Tuning a minibinder against a bacterial SRCR domain-containing protein

The target was an SRCR domain-containing protein from Gammaproteobacteria.

Target sequence: MRYPDIEIYVKDVTFKQIEDWLKLHFKDVERKHIETKKSEARSHWLVDGSEVIGFGNAIGKYSSIWFKQNNSPWDTDLDCAHVACKELTTQVRCSNSSWEEGQGPESQWWRVVDGEEDMLIEWPEG

Starting binder: HLTASEIAQIIAEETVKLIRNPEEAFDKLAEFRDKYSQKLAEFFFLHLSKLYRKKVNEEEAERLSQ

The two are predicted to dock like this:
């Protein structure tokens, strides 16, 4: 099932590394804004006409990458995470996006590392 | 007693009602990071992000069904 948007979290990567990674998968990558002040670290790209938003070090050393309109080659956050962990050579996390009965808006996240099985973790831990 | 995650969730649920675009979401996150502990801000971001994605997806689905 194809998600209408995609969001992944990438460990210890810079906005430049993210931008270079986007250029591997999209033809036109246009930087609209990059802010590096720690508490406000953010980025905004247009990739083939769709928005990608980066929030720097949103959770510890993890920066978020949000494809607001999914025009990517990936159907789900997890599909994207599998590619990103390999190409950015880092741990990637994404929401399991489950909304099953009794489940809150959070609680379990996929932990994705190249060469290891995907595992569900609690993040951030309590 | 409320946990940090529960506090952040309550604030995020009220915050998501007020934001209309990614810049407003980010502005709220930046304000939160300046005012509160690192751990509380981390919980807030994750709750807000998940709620905002849901809101955006629901609004897009409604628009396409019009």
């Amino acid at each position: 099932m194809r998600y209408p948007d995609i969001e992944i979290y990438v460990k210890d990567v810079t906005f430049k590394q993210i931008e270079d990674w986007l250029k591997l998968h999209f033809k036109d990558v246009e930087r609209k804004h990059i802010e590096t002040k720690k508490s406000e670290a953010r980025s905004h790209w247009l990739v083939d006409g769709s928005e990608v938003i980066g929030f720097g070090n949103a959770i510890g050393k993890y920066s978020s990458i949000w494809f607001k309109q999914n025009n990517s080659p990936w159907d789900t956050d997890l599909d994207c995470a599998h590619v990103a962990c390999k190409e950015l050579t880092t741990q990637v996390r994404c929401s399991n996006s489950s909304w099953e009965e009794g489940q809150g808006p959070e609680s379990q996240w996929w932990r994705v590392v190249d060469g290891e099985e995907d595992m569900l973790i609690e993040w951030p831990e309590g | 007693h409320l946990t940090a995650s529960e506090i952040a969730q309550i604030i995020a649920e009220e915050t998501v009602k007020l934001i209309r675009n990614p810049e407003e979401a980010f502005d709220k996150l930046a304000e939160f990071r300046d005012k509160y502990s690192q751990k509380l801000a981390e919980f807030f971001f994750l709750h807000l992000s998940k709620l905002y994605r849901k809101k955006v997806n629901e609004e897009e689905a409604e628009r396409l069904s019009q």

Nothing here was measured in a lab: every structure and every effect on binding is a computed prediction.

1. The first candidate changed binder Arg53 to Leu in helix 3. The arginine formed salt bridges with target Asp5, Glu7 and Asp77 and lay against Trp66. Binding was predicted to be looser than for the start, which remained the working design. The candidate could not be placed reliably on the target, probably because leucine cannot pair with that acidic cluster.

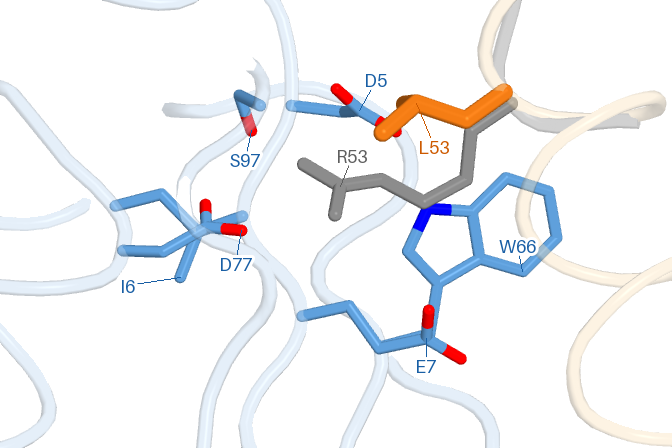
Arg53 to Leu, overlaid on the earlier pose, with the old side chain gray, the new one orange and target residues including Asp5, Glu7 and Asp77 blue. These views use one predicted model apiece and draw its polar contacts as dashes; a bond that most other predictions lack is treated as absent in the text.

2. Lys55 to Arg altered a helix 3 residue with no lasting target contact. The substitution was predicted to be neutral for binding and was not kept. Arginine found no steady partner either, although binder Lys50 gained a hydrogen bond to the backbone of target Glu106.

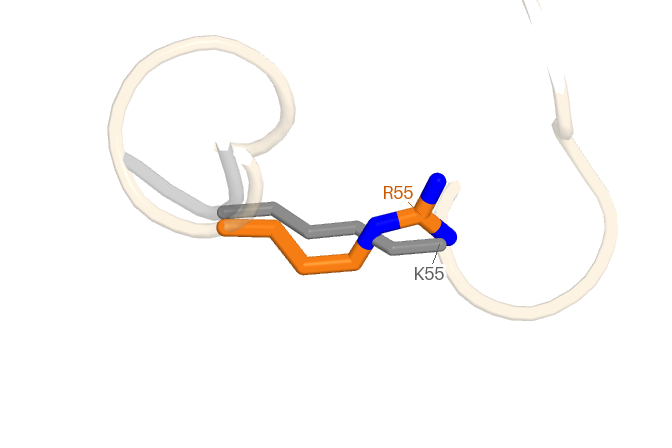
Lys55 to Arg, with no target residue close enough to draw.

3. Phe43 to Lys replaced a helix 3 ring that rested on target Pro124 and Gly126. This candidate was predicted to outbind the working design by a wide margin and took its place. Lysine still touched Pro124, and binder Glu23 gained a hydrogen bond to target His44. The site may suit a polar side chain better than a greasy one.

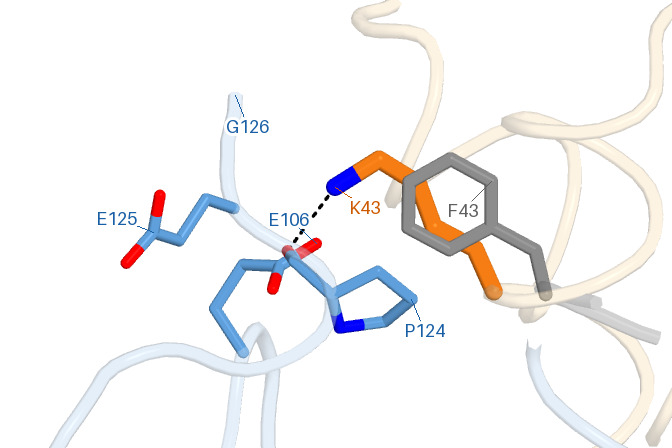
Phe43 to Lys beside target Glu106, Pro124, Glu125 and Gly126.

4. Ala25 to Tyr enlarged a helix 2 residue that had no steady partner. It left the binder weaker in the prediction and was set aside. Tyrosine reached target Trp66, but binder Glu23 lost target His44, and binder Phe26 traded target Glu40 for Ile53. The added bulk may have unsettled its neighbors.

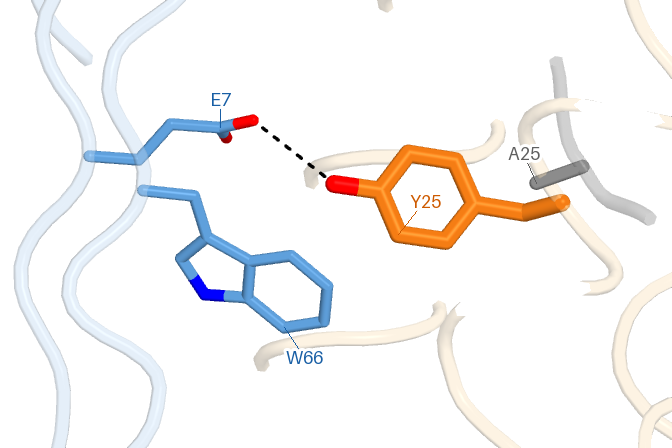
Ala25 to Tyr near target Glu7 and Trp66.

5. This candidate combined Ser5 to Asp, Phe26 to Leu, Lys50 to His and Lys54 to Gln. Phe26, in helix 2, lay against target Glu40, Arg42, Phe55 and Ala58, and Lys50 against target Gln103 and Trp109, while Ser5 and Lys54 only grazed the target. Predicted binding was far looser, and the set was dropped. No dependable pose emerged, and this candidate alone could not show which substitution was responsible.

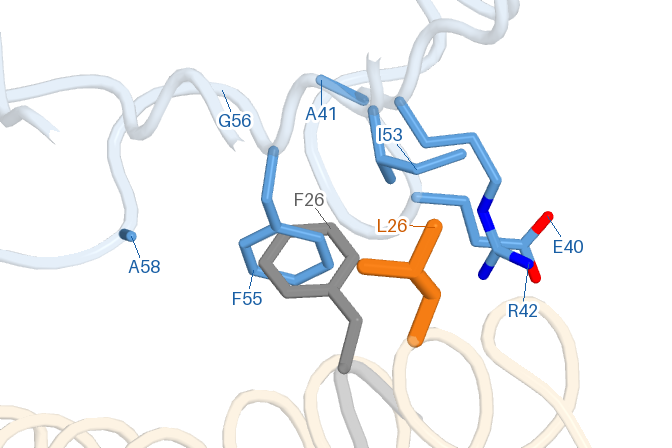
Phe26 to Leu among target residues including Glu40, Arg42, Phe55 and Ala58.

6. Asp27 to Ser, Leu46 to Phe, Ser49 to Pro and Glu58 to Arg came together. Asp27 had paired with target Arg42, Leu46 had nestled against a hydrophobic patch around target Trp109, Ser49 had hydrogen-bonded to target Glu7 and Tyr9, and Glu58 had touched target Trp99. The set was predicted to be highly detrimental and was discarded. Its placement was uncertain. Proline may have distorted helix 3, though its effect was not isolated.

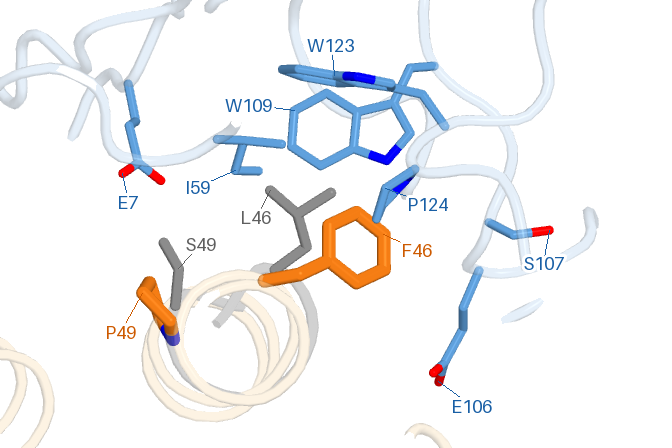
Leu46 to Phe and Ser49 to Pro near target Glu7, Ile59, Trp109 and Trp123.

7. Phe45 to His changed a helix 3 ring that leaned on target Ala58 and Ile59. The candidate was predicted to fall far short of the working design, which stayed. Histidine kept those contacts and added target Tyr9 and Phe55, but binder Phe26 and Leu29 both lost target Ala58. The smaller, more polar ring apparently fitted poorly among these particular neighbors.

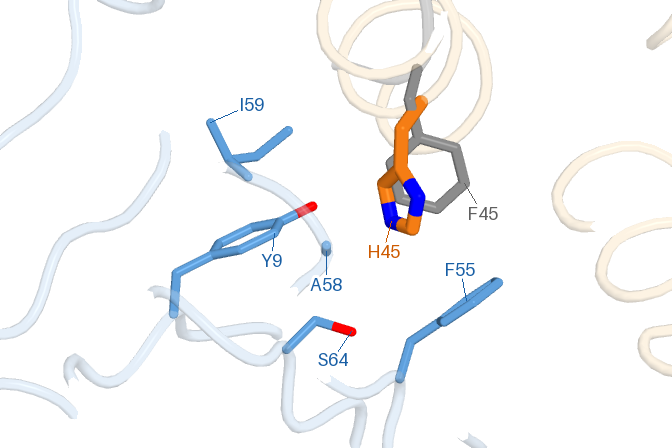
Phe45 to His among target Tyr9, Phe55, Ala58, Ile59 and Ser64.

8. Leu46 to Val shortened the helix 3 side chain that met target Tyr9, Ile59, Trp109, Trp123 and Pro124. This gave a weaker predicted binder, so leucine stayed. Valine no longer reached Tyr9 or Trp123, suggesting that it underfilled the hydrophobic patch in this setting.

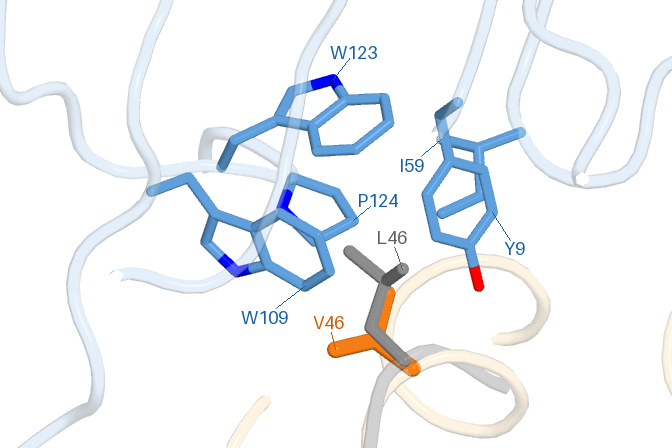
Leu46 to Val against target Tyr9, Ile59, Trp109, Trp123 and Pro124.

9. Lys39 to Glu, Leu46 to Val, His47 to Asn and Ser49 to Arg all fell in helix 3. Lys39 had hydrogen-bonded to the backbone of target Glu125 and Ser49 to target Glu7 and Tyr9, while Leu46 filled its patch and His47 skimmed the surface. Modelled binding was far looser, and none was kept. Arg49 formed a salt bridge with target Glu7 and touched Trp66, but Glu39 lost the backbone bond and Val46 covered less of the patch. The combined losses may have outweighed the new pairing.

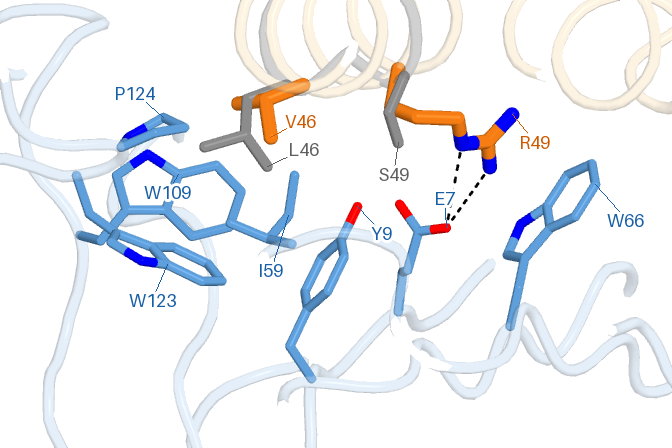
Leu46 to Val and Ser49 to Arg near target Glu7, Tyr9, Trp66 and Trp109.

10. Phe26 to Leu, now alone, removed the ring lying on target Glu40, Arg42, Phe55 and Ala58. It was predicted to be strongly detrimental and was not adopted. Leucine held only Arg42 and Phe55, probably leaving space that its neighbors did not fill. This loss could also have contributed to the result for candidate 5.

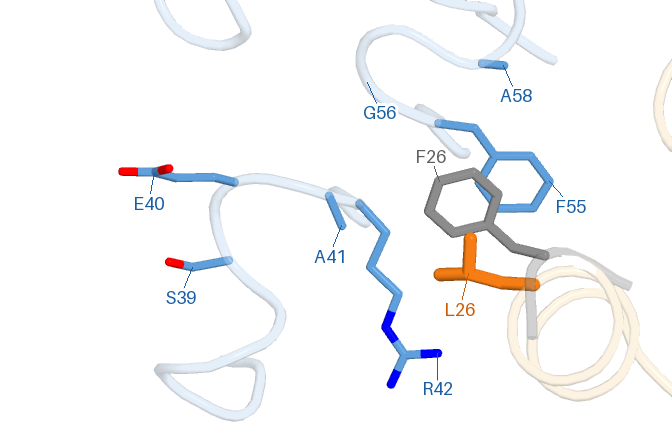
Phe26 to Leu beside target Glu40, Arg42, Phe55 and Ala58.

11. Lys43 to Leu replaced the helix 3 lysine touching target Pro124. The candidate was predicted to underperform the working design badly, so lysine stayed. Leucine touched the same proline, so the contacts did not explain the drop, but it fitted a dislike of hydrophobic side chains here.

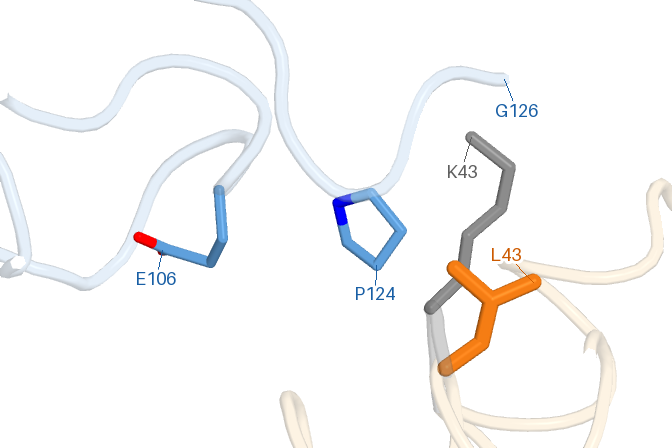
Lys43 to Leu near target Glu106, Pro124 and Gly126.

12. Ala25 to Tyr, Phe26 to Leu, Phe45 to His and Leu46 to Val were made together across helices 2 and 3. Ala25 had no steady partner, Phe26 and Phe45 both met the target around Ala58, and Leu46 sat on the target's Trp109 patch. The combination left the binder stronger in the prediction and became the working design. Tyr25 lay on target Trp66, Leu26 on target Arg42, Ile53 and Phe55, His45 on target Tyr9, Phe55 and Ala58, and Val46 on target Trp109 and Pro124. Each substitution had been unfavorable alone, so the gain belonged to the group. Perhaps one larger side chain and three smaller ones let the helices settle into a fit that no single change allowed.

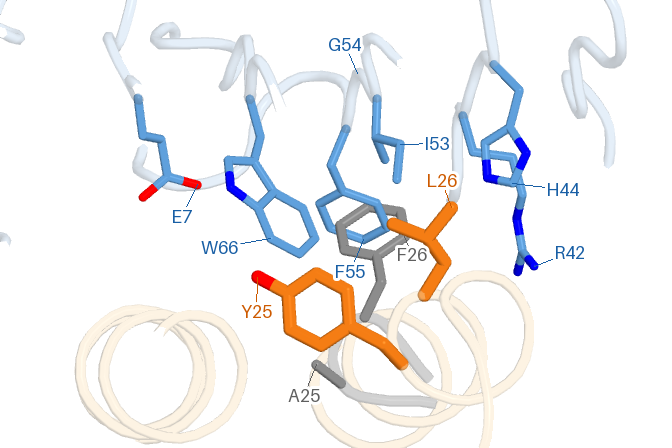
Phe26 to Leu and Ala25 to Tyr with target Arg42, Ile53, Phe55 and Trp66.

13. Arg33 to Pro replaced a helix 2 arginine that hydrogen-bonded to the target backbone at Ser39, Gly56 and Asn57 and rested on Phe55. Binding was expected to be far looser, and arginine was retained. Proline made no lasting contact. It cannot donate those hydrogen bonds and may also have bent the helix.

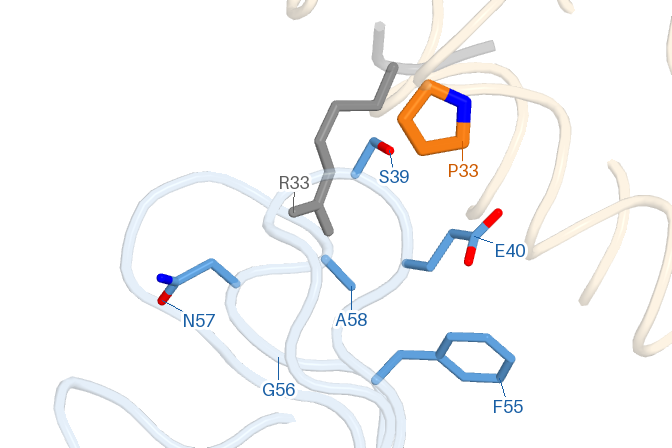
Arg33 to Pro facing target Ser39, Phe55, Gly56 and Asn57.

14. His45 to Phe restored the original ring where histidine touched target Tyr9, Phe55 and Ala58. The reversal was predicted to be very detrimental, so histidine stayed. Phenylalanine met the same residues, but the binder shifted, its Pro22 losing target Ile53 and Lys68 and its Glu23 losing target His44. Read alongside candidate 7, this suggested that the preferred ring depended on the surrounding side chains.

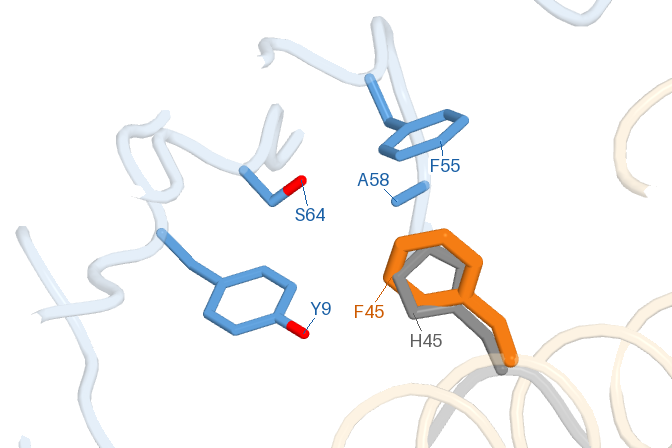
His45 to Phe among target Tyr9, Phe55, Ala58 and Ser64.

15. Ser49 to Glu changed the helix 3 serine that hydrogen-bonded to target Glu7. The candidate was predicted to trail far behind the working design and was dropped. No convincing bound arrangement emerged, plausibly because a longer, negative side chain crowded and repelled Glu7.

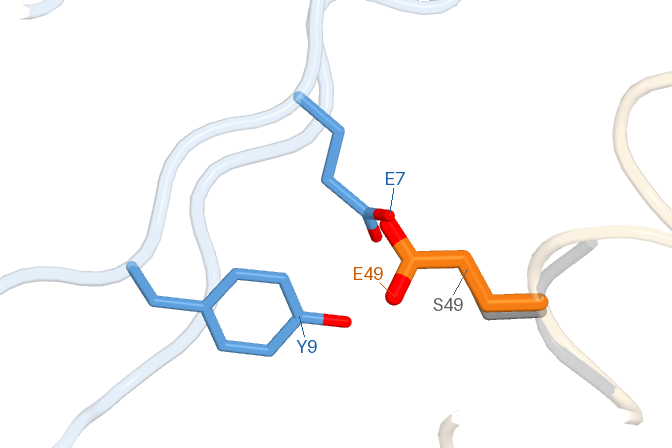
Ser49 to Glu, overlaid on the earlier pose, beside target Glu7 and Tyr9.

16. Arg53 to Tyr replaced the arginine that paired with target Asp5, Glu7 and Asp77, lay on Trp66 and hydrogen-bonded to Ser98. It left a much weaker predicted binder and was rejected. As with leucine, the pose was unreliable, suggesting that neutral bulk could not stand in for positive charge.

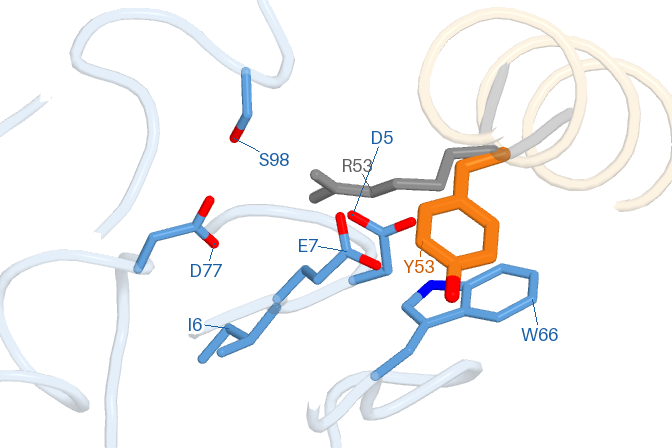
Arg53 to Tyr, overlaid on the earlier pose, near target Asp5, Glu7, Trp66 and Asp77.

17. Lys43 to Ser shortened a side chain that by now hydrogen-bonded to the backbone of target Pro124 and Gly126. Binding was predicted to be tighter, and this became the working design. Serine had no steady partner, binder Arg33 gained packing against target Ser39, and binder Ser49 lost its bond to target Glu7. These contacts did not readily explain the gain, though a small polar residue may simply be easier to accommodate here.

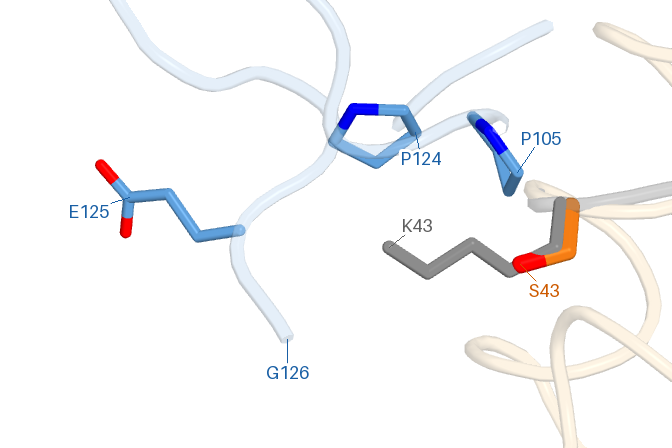
Lys43 to Ser near target Pro105, Pro124, Glu125 and Gly126.

18. Asn57 to Thr altered a helix 3 residue that touched target Pro4 and hydrogen-bonded to Asp5. The substitution was computed to be highly detrimental and was not kept. Threonine retained Pro4 and reached target Trp99 but lost the Asp5 bond, perhaps because its hydroxyl cannot extend as far as the asparagine amide.

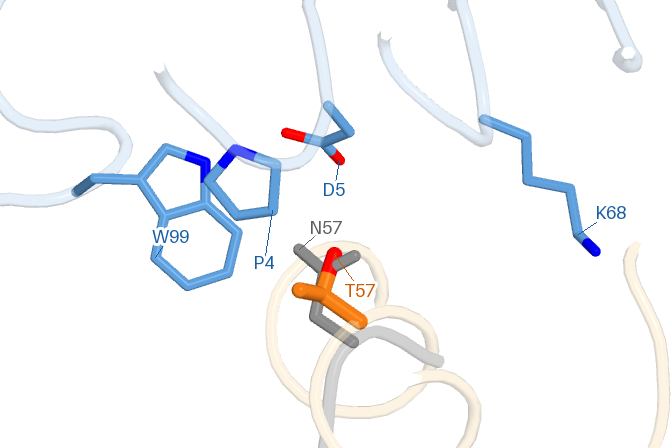
Asn57 to Thr with target Pro4, Asp5, Lys68 and Trp99.

19. Arg33 to Phe exchanged the helix 2 arginine that bonded to the backbone of target Ser39, Gly56 and Asn57 and lay against Ser39 and Phe55. The candidate was predicted to underperform the working design severely and was discarded. It had no trustworthy pose. Like proline, phenylalanine has no side-chain hydrogen-bond donor, which probably mattered in both cases.

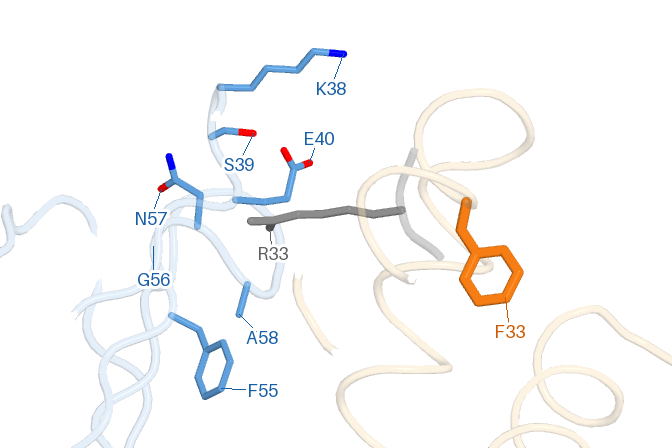
Arg33 to Phe near target Ser39, Phe55, Gly56 and Asn57.

The best design overall was candidate 17, predicted to bind far better than the start. It carried Ala25 to Tyr, Phe26 to Leu, Phe43 to Ser, Phe45 to His and Leu46 to Val.

Final binder: HLTASEIAQIIAEETVKLIRNPEEYLDKLAEFRDKYSQKLAESFHVHLSKLYRKKVNEEEAERLSQ

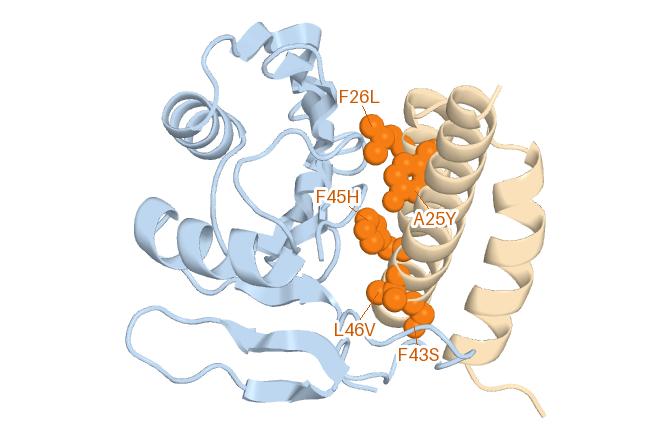
The whole final complex, with the target pale blue, the binder pale orange and the side chains that differ from the start as orange spheres.

Against this target, the predictions favored two arginine anchors: binder Arg53 facing the acidic cluster of target Asp5, Glu7 and Asp77, and binder Arg33 donating hydrogen bonds to the target's loop backbone at Ser39, Gly56 and Asn57. They also favored keeping the amide of binder Asn57 beside target Asp5.

For packing, they preferred binder Tyr25, Leu26, His45 and Val46 as a set, covering a largely hydrophobic target surface that included Tyr9, Ile53, Phe55, Trp66 and Trp109. Binder position 43 did best with a small polar residue, even without a steady contact. The changes to avoid, by these predictions, were hydrophobic residues at binder position 43, an acid at 49, loss of either arginine anchor, and any member of the packing set introduced on its own.